# Fitting a nanobody to a CMP/dCMP-type deaminase domain

A protein surface that mixes charged side chains with aromatic and aliphatic ones poses a problem of balance. A binder must cover nonpolar groups while finding partners for any polar group it takes away from water. Here the target is a CMP/dCMP-type deaminase domain-containing protein, the site is made largely of loops, and the binder is a nanobody. Every structure and binding outcome below is a computed prediction, with no assay behind it.

Target sequence: MSRLDWKQYALMIAKVASARSEDPYQQVGACVLRKDHSVACVGYNGAPPGVEIDWSNRDERRARVIHAEANAFRYLRPQEGYLLAATLLPCRSCIQLAASYGIDKIVYADEYEKDDMAHKLCAEFGIELVKITPG

Starting nanobody: QVQLVESGGGLVQAGGSLRLSCAASGITFSNYAMGWYRQAPGKERELVAGIIINNGIIYYADSVKGRFTISRDNAKNTVYLQMNSLKPEDTAVYYCAAESGGYDGKLYWGQGTQVTVSS

Structure prediction before any mutation:
């Protein structure tokens, strides 16, 4: 049995975190590693604690659901994180937020559709963006 | 590019049946929620039925429960709407919709197919 590399390790933690999501559409998880590869934070997508969502109502979901990355970043100080692992390709806003926190690398497992803008933005922001297959 | 192509609309007498199809391309089909909306003249577009492709969770509007059935064929990236016991009130343009999940998901529309139910 081979030892997981750090990118696979972080992605597996993000996958475990995603299992807590109540979102019936897509359970998303995020994990941030520090430069020394310790776990800085984890998060999953969902409403804030105590907030109920009519999941059948698109406007209510769009207004209330917080991204896994944003939920994880609540516990992160600027420049503390190094690698963001997400089970789904981060949206534009989460890429912007990752850049503002000083994230150097983003790895992701899945996507809704090809997104050339995500790759362009990461390149402009100095963020390595890599799709990997979970081990 | 994302494309949704509907087919199967037409004219049918009350009590009859129609089956609508929507073929999707340009998306990771399993990551989407697919749905059928309808819009009658002078009315707002309303959700009729939806299915989350990955897990098979299905939603129906109260007005069609027991009469309409949504289903999918993942190999063909296609969703279907079987419409039975049709009523004149079901007359509308039916639109296929694809929603990438979550709050930041995109909502794509087909061009629509006319369903007309005569008395």
């Amino acid at each position: 049995m081979s030892r997981l590399d750090w990118k696979q390790y972080a992605l597996m933690i993000a996958k475990v975190a995603s299992a807590r999501s109540e979102d019936p559409y897509q359970q998303v998880g995020a994990c941030v590693l520090r430069k020394d590869h310790s776990v800085a934070c984890v998060g999953y997508n969902g409403a804030p604690p105590g907030v109920e969502i009519d999941w059948s109502n698109r406007d209510e979901r769009r207004a209330r659901v917080i991204h896994a990355e944003a939920n994880a970043f609540r516990y992160l100080r600027p420049q503390e994180g190094y690698l963001l692992a997400a089970t789904l390709l981060p949206c534009r806003s989460c890429i912007q937020l990752a850049a503002s926190y000083g994230i150097d690398k983003i790895v992701y497992a899945d996507e809704y559709e090809k997104d050339d803008m995500a790759h362009k933005l990461c390149a402009e922001f100095g963020i390595e963006l890599v799709k990997i297959t979970p081990g | 590019q994302v494309q949704l192509v509907e087919s199967g609309g037409g004219l049918v007498q009350a009590g009859g049946s129609l089956r609508l199809s929507c073929a999707a391309s340009g998306i990771t089909f399993s990551n989407y929620a697919m749905g059928w909306y309808r819009q009658a003249p002078g009315k707002e577009r309303e959700l009729v039925a939806g299915i989350i492709i990955n897990n098979g969770i299905i939603y129906y509007a109260d007005s069609v429960k027991g009469r309409f059935t949504i289903s999918r064929d993942n190999a063909k990236n296609t969703v279907y709407l079987q419409m039975n016991s049709l009523k004149p009130e079901d007359t509308a343009v039916y639109y296929c919709a694809a929603e990438s999940g979550g709050y930041d998901g995109k909502l794509y529309w087909g061009q629509g197919t006319q369903v007309t139910v005569s008395s």

Numbering runs sequentially along each chain and follows no antibody scheme. Each step mutates the template, meaning the best nanobody so far, and is compared with it. The first template is the starting design, which has no reliable placement on the target.

## Step 1: leucine in place of Asn55, phenylalanine in place of Tyr103 and Leu107

With these mutations, the binder likely ranks below the template. All three make the loops more hydrophobic, removing an amide from CDR2 and a hydroxyl from CDR3 and adding an aromatic ring at 107. Neither design settles into a dependable pose, so there are no contacts to explain the decline.

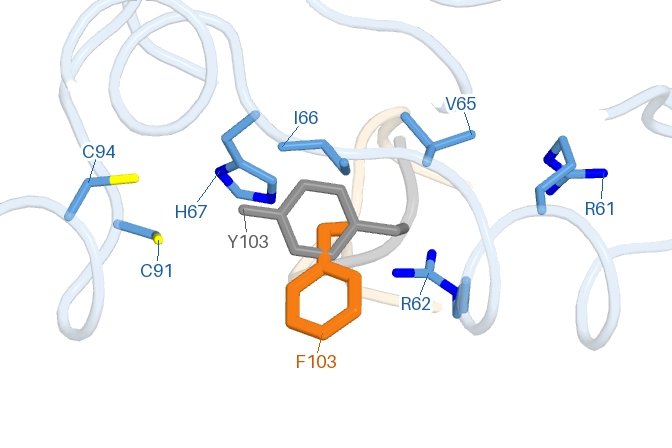
Phenylalanine in place of Tyr103 with target Arg61, Arg62, His67 and Cys91, showing the old side chain in gray, the new in orange and target residues in blue. Throughout, dashed lines are the polar contacts of just the one model drawn; the text follows the consensus of the predictions, so the two can differ.

## Step 2: isoleucine in place of Leu107

This variant's predicted grip on the target is about as tight as before. The mutation keeps the size of this CDR3 side chain but moves its branch nearer the backbone. Ile107 rests against target Arg58, whose methylene groups can accommodate a nonpolar neighbor. That contact brings no clear advantage, and the template keeps leucine.

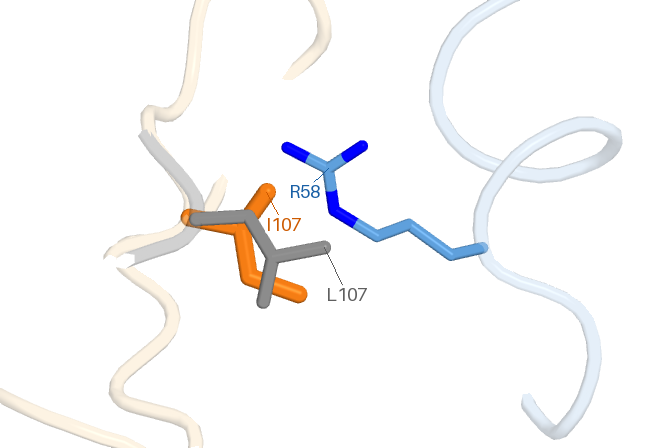
Isoleucine in place of Leu107, with target Arg58.

## Step 3: arginine in place of Asp104

Arginine here weakens predicted binding. A short, negative CDR3 side chain becomes a long, positive one. With the pose uncertain both before and after, we cannot tell whether charge or size matters, and the template stays.

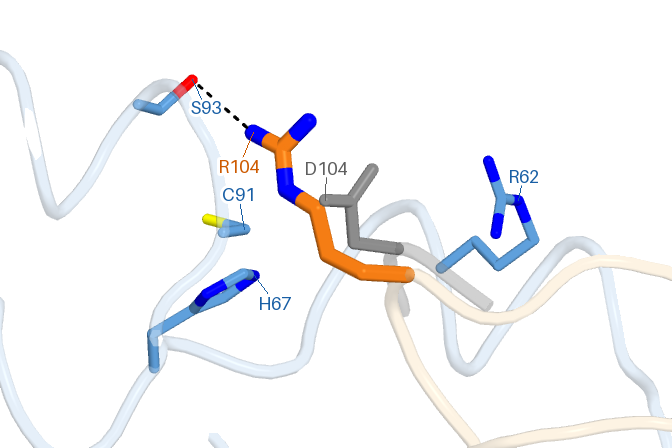
Arginine in place of Asp104, with target Arg62, His67, Cys91 and Ser93.

## Step 4: tyrosine in place of Gly26, valine in place of Asn55, aspartate in place of Ser100

Predicted affinity is compromised by this combination. CDR1 trades a flexible glycine for a ring, CDR2 loses an amide, and CDR3 gains a negative charge. The variant finds no convincing position on the target, leaving the loss unexplained, and it is set aside.

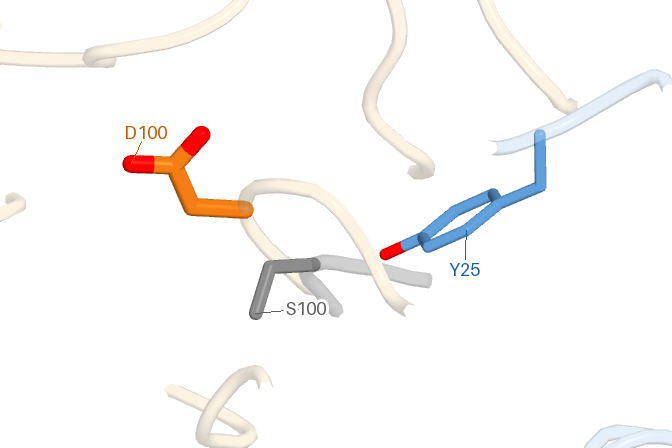
Aspartate in place of Ser100 with target Tyr25, the old binder laid onto the new pose.

## Step 5: phenylalanine in place of Asn31, aspartate in place of Glu99, threonine in place of Tyr103

With these mutations, the binder's expected affinity falls. CDR1 gains a ring while CDR3 loses one, and the acid at 99 keeps its charge but has less reach. Again there is no trustworthy complex to inspect, and nothing is carried forward.

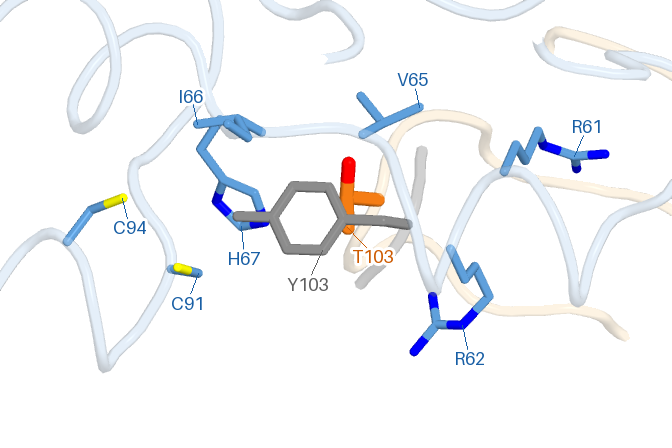
Threonine in place of Tyr103, with target Arg61, Arg62, His67 and Cys91.

## Step 6: aspartate in place of Asn31, methionine in place of Glu99, asparagine in place of Asp104

This set yields a looser binder in the prediction. It removes two negative charges from CDR3 and adds one to CDR1. The placement remains unresolved, so no mutation can be singled out, and the starting design is still the template.

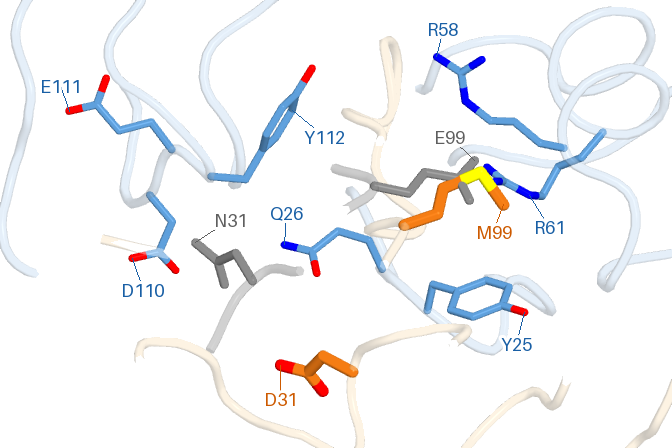
Methionine in place of Glu99 and aspartate in place of Asn31, with target Tyr25, Arg58, Arg61 and Tyr112.

## Step 7: isoleucine in place of Gly101, tyrosine in place of Asp104, asparagine in place of Lys106

With these three CDR3 mutations, the binder likely ranks far above the template. A defined pose now emerges. Ile101 lies against target Tyr25 and Tyr112, offering their rings a hydrocarbon surface that glycine cannot supply. Tyr104 only grazes target Arg62 and His67, and Asn106 is similarly peripheral to target Arg58 and Glu113.

Isoleucine is a plausible source of the gain, since it makes the firmest contact and its branching also restricts the backbone. The mutations arrive together, however, so the credit stays with the group. All three enter the new template.

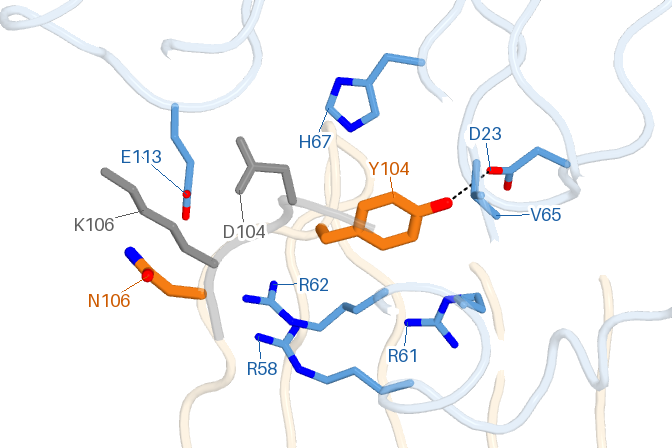
Tyrosine in place of Asp104 and asparagine in place of Lys106, with target Arg58, Arg62, His67 and Glu113.

## Step 8: serine in place of Asn31, leucine in place of Ile57 and Ile101

This variant's modelled grip is far looser than before, and its pose is no longer dependable. In the template, Asn31 of CDR1 leans on target Tyr112, Ile57 of CDR2 brushes target Pro24, and Ile101 meets both target tyrosines. Shortening residue 31 while reshaping residue 101 may disturb the fit around Tyr112, although their effects are not separated. The template is unchanged.

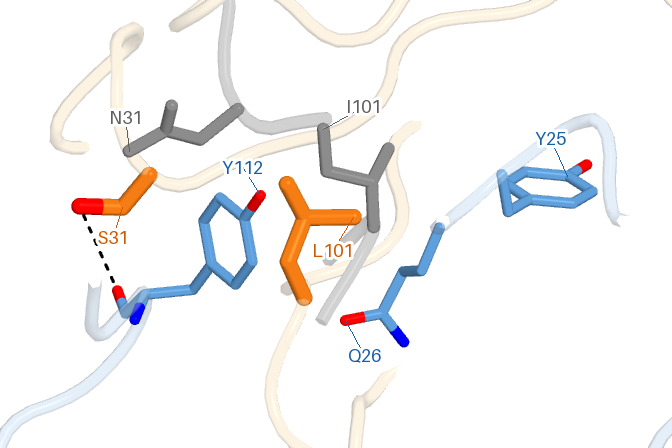
Leucine in place of Ile101 and serine in place of Asn31, with target Tyr25, Gln26 and Tyr112.

## Step 9: leucine in place of Met34, arginine in place of Asn54, asparagine in place of Tyr104

Together these mutations strengthen predicted binding. In CDR2, Asn54 has no lasting contact, whereas Arg54 both hydrogen-bonds to target Tyr112 and lies against it. Arginine suits a tyrosine because its flat guanidinium group can donate hydrogen bonds and rest on a ring.

Residue 34 in CDR1 makes no steady contact in either form, and Asn104 gives up the tyrosine's light touch on target Arg62 and His67. The new arginine contact is thus the most visible explanation, though an unproven one. All three mutations are carried forward.

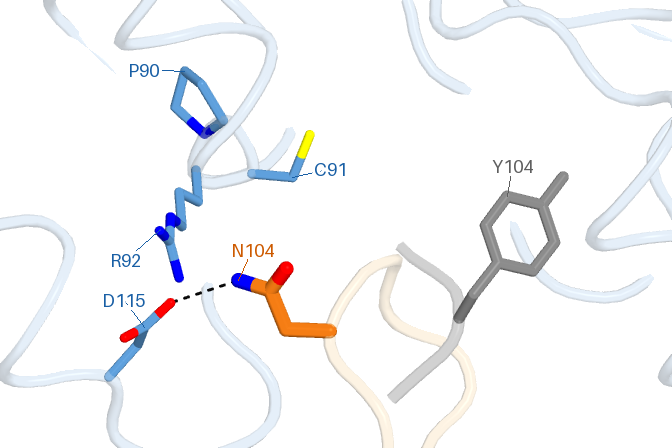
Asparagine in place of Tyr104 with target Pro90, Cys91, Arg92 and Asp115, the old binder laid onto the new pose.

## Step 10: arginine in place of Tyr103

Predicted affinity is improved, and this time a single mutation is responsible. Tyr103 in CDR3 sits against target Val28, Asn45, His67 and Leu88 and hydrogen-bonds to the backbone of Ala68. Arg103 forms a salt bridge with target Glu69 and hydrogen bonds to His67 and the Leu88 backbone, while fitting against Leu88 and Leu89.

This pocket has nonpolar walls and an acid within reach. Tyrosine can fill it, but arginine also complements the charge, which probably accounts for the gain. Nearby, binder Ser100 gains a hydrogen bond to target Glu113 as binder Tyr108 loses one, and the Asn104 backbone bonds to target Arg62. Arg103 joins the template.

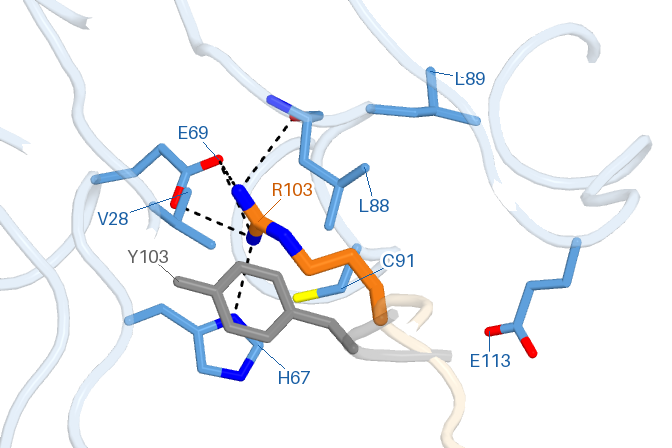
Arginine in place of Tyr103, with target His67, Glu69, Leu88 and Leu89.

## Step 11: leucine in place of Arg54, isoleucine in place of Arg103, valine in place of Gly105

With these mutations, expected affinity falls sharply, and the binder loses its defined position. Hydrocarbon side chains cannot reproduce the hydrogen bond from Arg54 to target Tyr112 or the salt bridge from Arg103 to target Glu69. Gly105 bonds through its backbone to target Arg58 and Glu113, a close approach that valine may obstruct. Any of these could contribute, and the template stays.

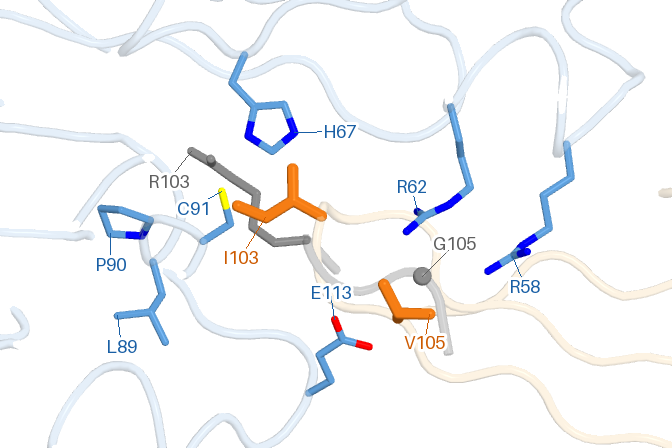
Isoleucine in place of Arg103 and valine in place of Gly105 with target Arg58, His67 and Glu113, the variant laid onto the earlier design's pose.

## Step 12: arginine in place of Gly102, leucine in place of Arg103, proline in place of Asn106

These CDR3 mutations yield a much looser binder in the model, with no reliable pose. Gly102 only skims target Tyr112 and Glu113, and arginine there evidently fails to compensate for the other changes. Leu103 cannot pair with target Glu69. Proline lacks both the backbone NH and the side-chain amide of Asn106, a residue that hydrogen-bonds to target Glu113 through backbone and side chain. None of the three is kept.

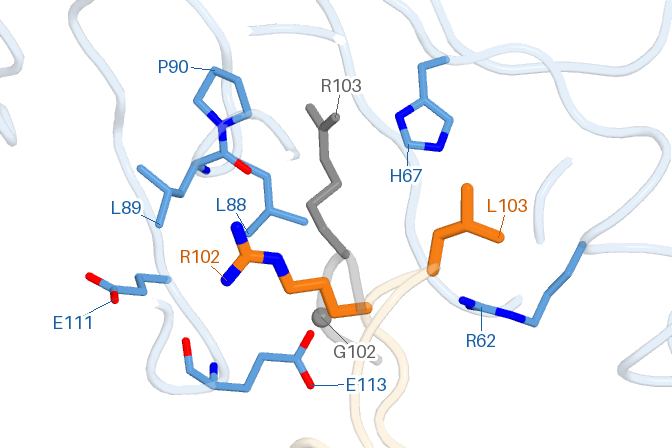
Leucine in place of Arg103 and arginine in place of Gly102 with target His67, Leu88, Leu89 and Glu113, the variant laid onto the earlier design's pose.

## Step 13: isoleucine in place of Asn55, serine in place of Tyr59 and Asn104

With these mutations, the binder likely ranks far below the template. In CDR2, Ile55 touches target Pro24 but cannot make asparagine's hydrogen bond to its backbone. Tyr59 covers target Trp55 and Ser56, whereas the small Ser59 scarcely reaches Ser56. Ser104 keeps the backbone bond to target Arg62 and now bonds to Glu113 through its side chain.

Elsewhere, binder Leu47 leaves target Ser56, Arg54 loses its hydrogen bond to target Tyr112, and Arg103 trades packing against target Leu89 for His67. This spread suggests that weakening CDR2 shifts the wider interface. The template stands.

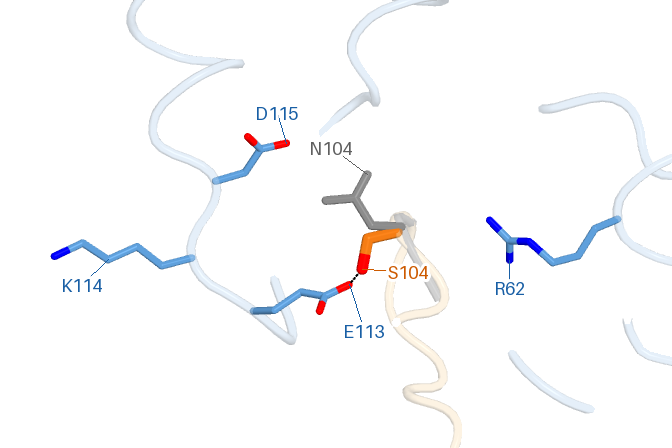
Serine in place of Asn104, with target Arg62, Glu113, Lys114 and Asp115.

## Step 14: lysine in place of Asn106

The predicted grip is essentially no tighter or looser than before. Lysine, the original residue here, keeps the backbone hydrogen bond to target Glu113 but loses the side-chain one, and it forms no salt bridge in exchange. The asparagine side chain therefore seems to add little in this setting, though the template retains it.

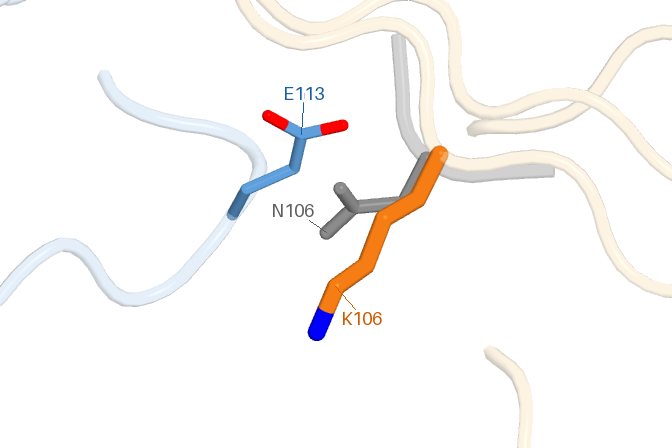
Lysine in place of Asn106, with target Glu113.

## Step 15: leucine in place of Ile101, tyrosine in place of Arg103, lysine in place of Asn106

This combination greatly weakens predicted binding. Leu101 still meets target Tyr25 and Tyr112. Tyr103 nestles against target Val28, His67, Leu88 and Cys91 and bonds to the Ala68 backbone, but the Glu69 salt bridge is gone. Lys106 now makes only glancing contact with target Arg58 and Glu113.

Step 10 suggests that tyrosine explains part of the loss, while step 14 shows that lysine alone is tolerated. Leucine may add a poorer fit despite touching the same partners. The variant is dropped.

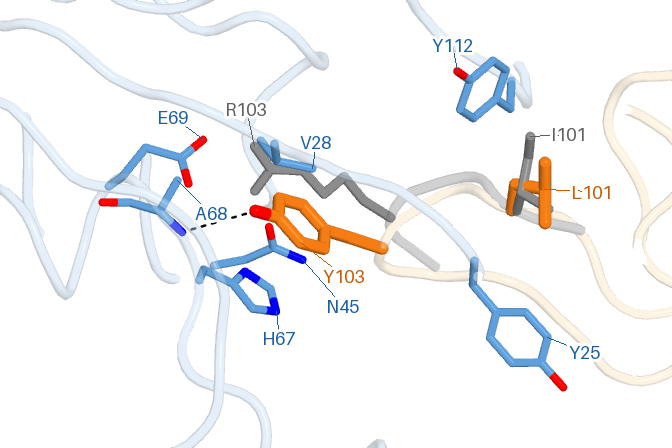
Tyrosine in place of Arg103 and leucine in place of Ile101, with target Tyr25, His67, Glu69 and Tyr112.

## Step 16: leucine in place of Asn31, aspartate in place of Arg54, glutamine in place of Glu99

Predicted affinity is severely compromised, and the pose becomes uncertain. Glu99 in CDR3 forms salt bridges with target Arg58 and Arg61, which neutral glutamine cannot do despite its similar shape. Meanwhile, both Asn31 and Arg54 contact target Tyr112, and aspartate has neither arginine's reach nor its hydrogen-bond donors. Two parts of the interface change at once, so the cause is not isolated. The template remains.

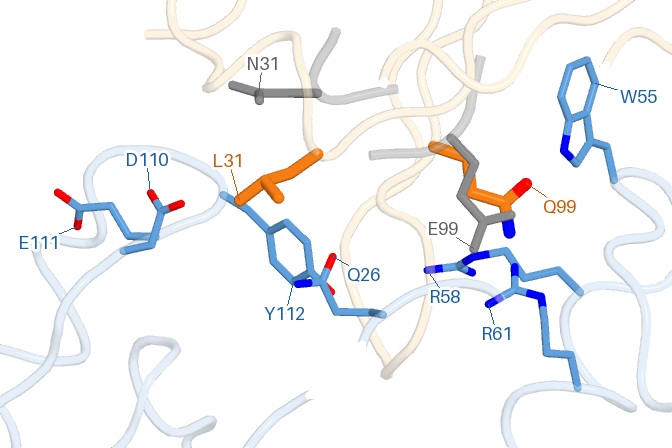
Glutamine in place of Glu99 and leucine in place of Asn31, with target Arg58, Arg61 and Tyr112.

## Step 17: phenylalanine in place of Ile57, Tyr59 and Ile101

With these three phenylalanines, expected affinity falls. Phe57 meets target Pro24 more fully than isoleucine does. Phe59 keeps target Ser56 but exchanges Trp55 for Tyr25. Phe101 keeps target Tyr112 but leaves Tyr25 for Gln26, to which its backbone also hydrogen-bonds.

The contacts are rearranged without an obvious defect, so they do not fully explain the decline. The rings may simply fit less well around target Tyr25. They are not carried forward.

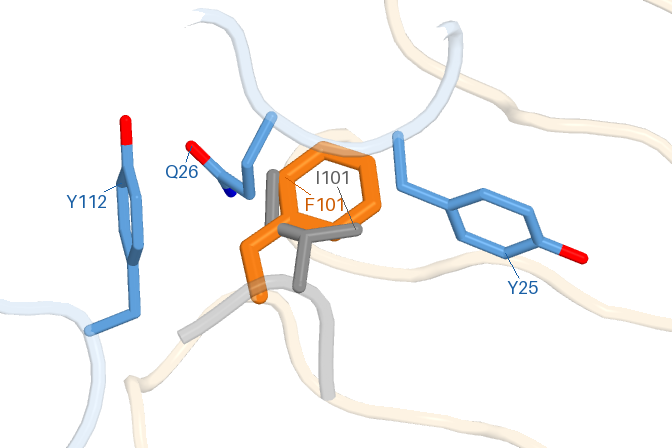
Phenylalanine in place of Ile101, with target Tyr25, Gln26 and Tyr112.

## Step 18: valine in place of Ile52, methionine in place of Ile57, phenylalanine in place of Arg103

These mutations yield a far looser binder in the prediction, without a settled pose. Ile52 in CDR2 rests on target Pro24 and Tyr25, and valine offers them less surface. Methionine changes a position that only brushes Pro24. Phe103 has no polar group for target His67, Glu69 or the Leu88 backbone, a plausible cause of the loss, though the other mutations may share in it. The template stays.

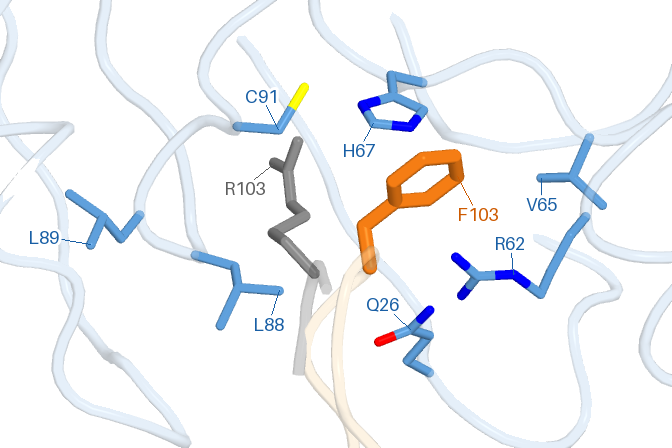
Phenylalanine in place of Arg103, with target His67, Leu88, Leu89 and Cys91.

## The resulting nanobody

The best design overall is the template from step 10, which differs from the start by Leu34, Arg54, Ile101, Arg103, Asn104 and Asn106. It is predicted to bind far better than the starting nanobody, although its interface is modelled with only moderate confidence.

Final sequence: QVQLVESGGGLVQAGGSLRLSCAASGITFSNYALGWYRQAPGKERELVAGIIIRNGIIYYADSVKGRFTISRDNAKNTVYLQMNSLKPEDTAVYYCAAESIGRNGNLYWGQGTQVTVSS

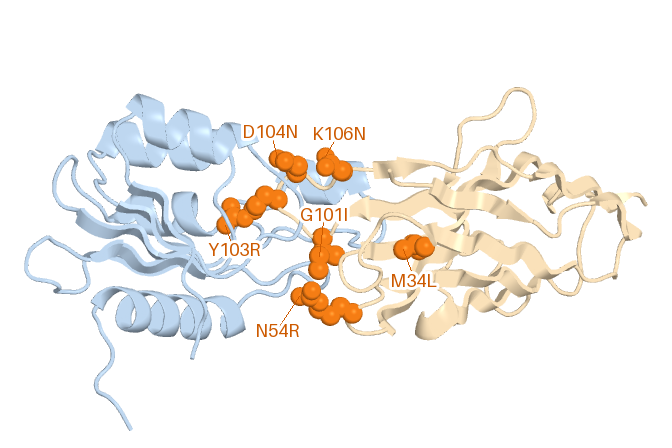
The whole final complex, with the target in pale blue, the binder in pale orange and side chains that differ from the start as orange spheres.

## What this target wants from a binder

The predictions favor a long, positive hydrogen-bond donor at binder position 103, where arginine reaches target Glu69 and His67 alongside Leu88 and Leu89. This is the best-supported preference, because a single mutation isolates it. On the other side of the charge balance, they favor keeping the acidic Glu99 opposite target Arg58 and Arg61, with Leu107 resting against Arg58.

Around target Pro24, Tyr25 and Tyr112, the favored binder uses compact nonpolar side chains at Ala33, Ile52 and Ile101, supported by Asn31, Arg54 and the hydrogen bond from Asn55. Tyr59 covers target Trp55 and Ser56, helped at Ser56 by framework Leu47. Target Glu113 is held by Ser100 and the backbone of binder residues 104 to 106, so Gly105 seems worth preserving, while position 106 accepts asparagine or lysine.

The predictions disfavor variants that put nonpolar residues at 54, 55 or 103, neutralize Glu99, shrink Tyr59, replace Ile101 with leucine or phenylalanine, or constrain the CDR3 backbone with valine at 105 or proline at 106. These warnings come from combined mutations, so they apply less certainly to any one position.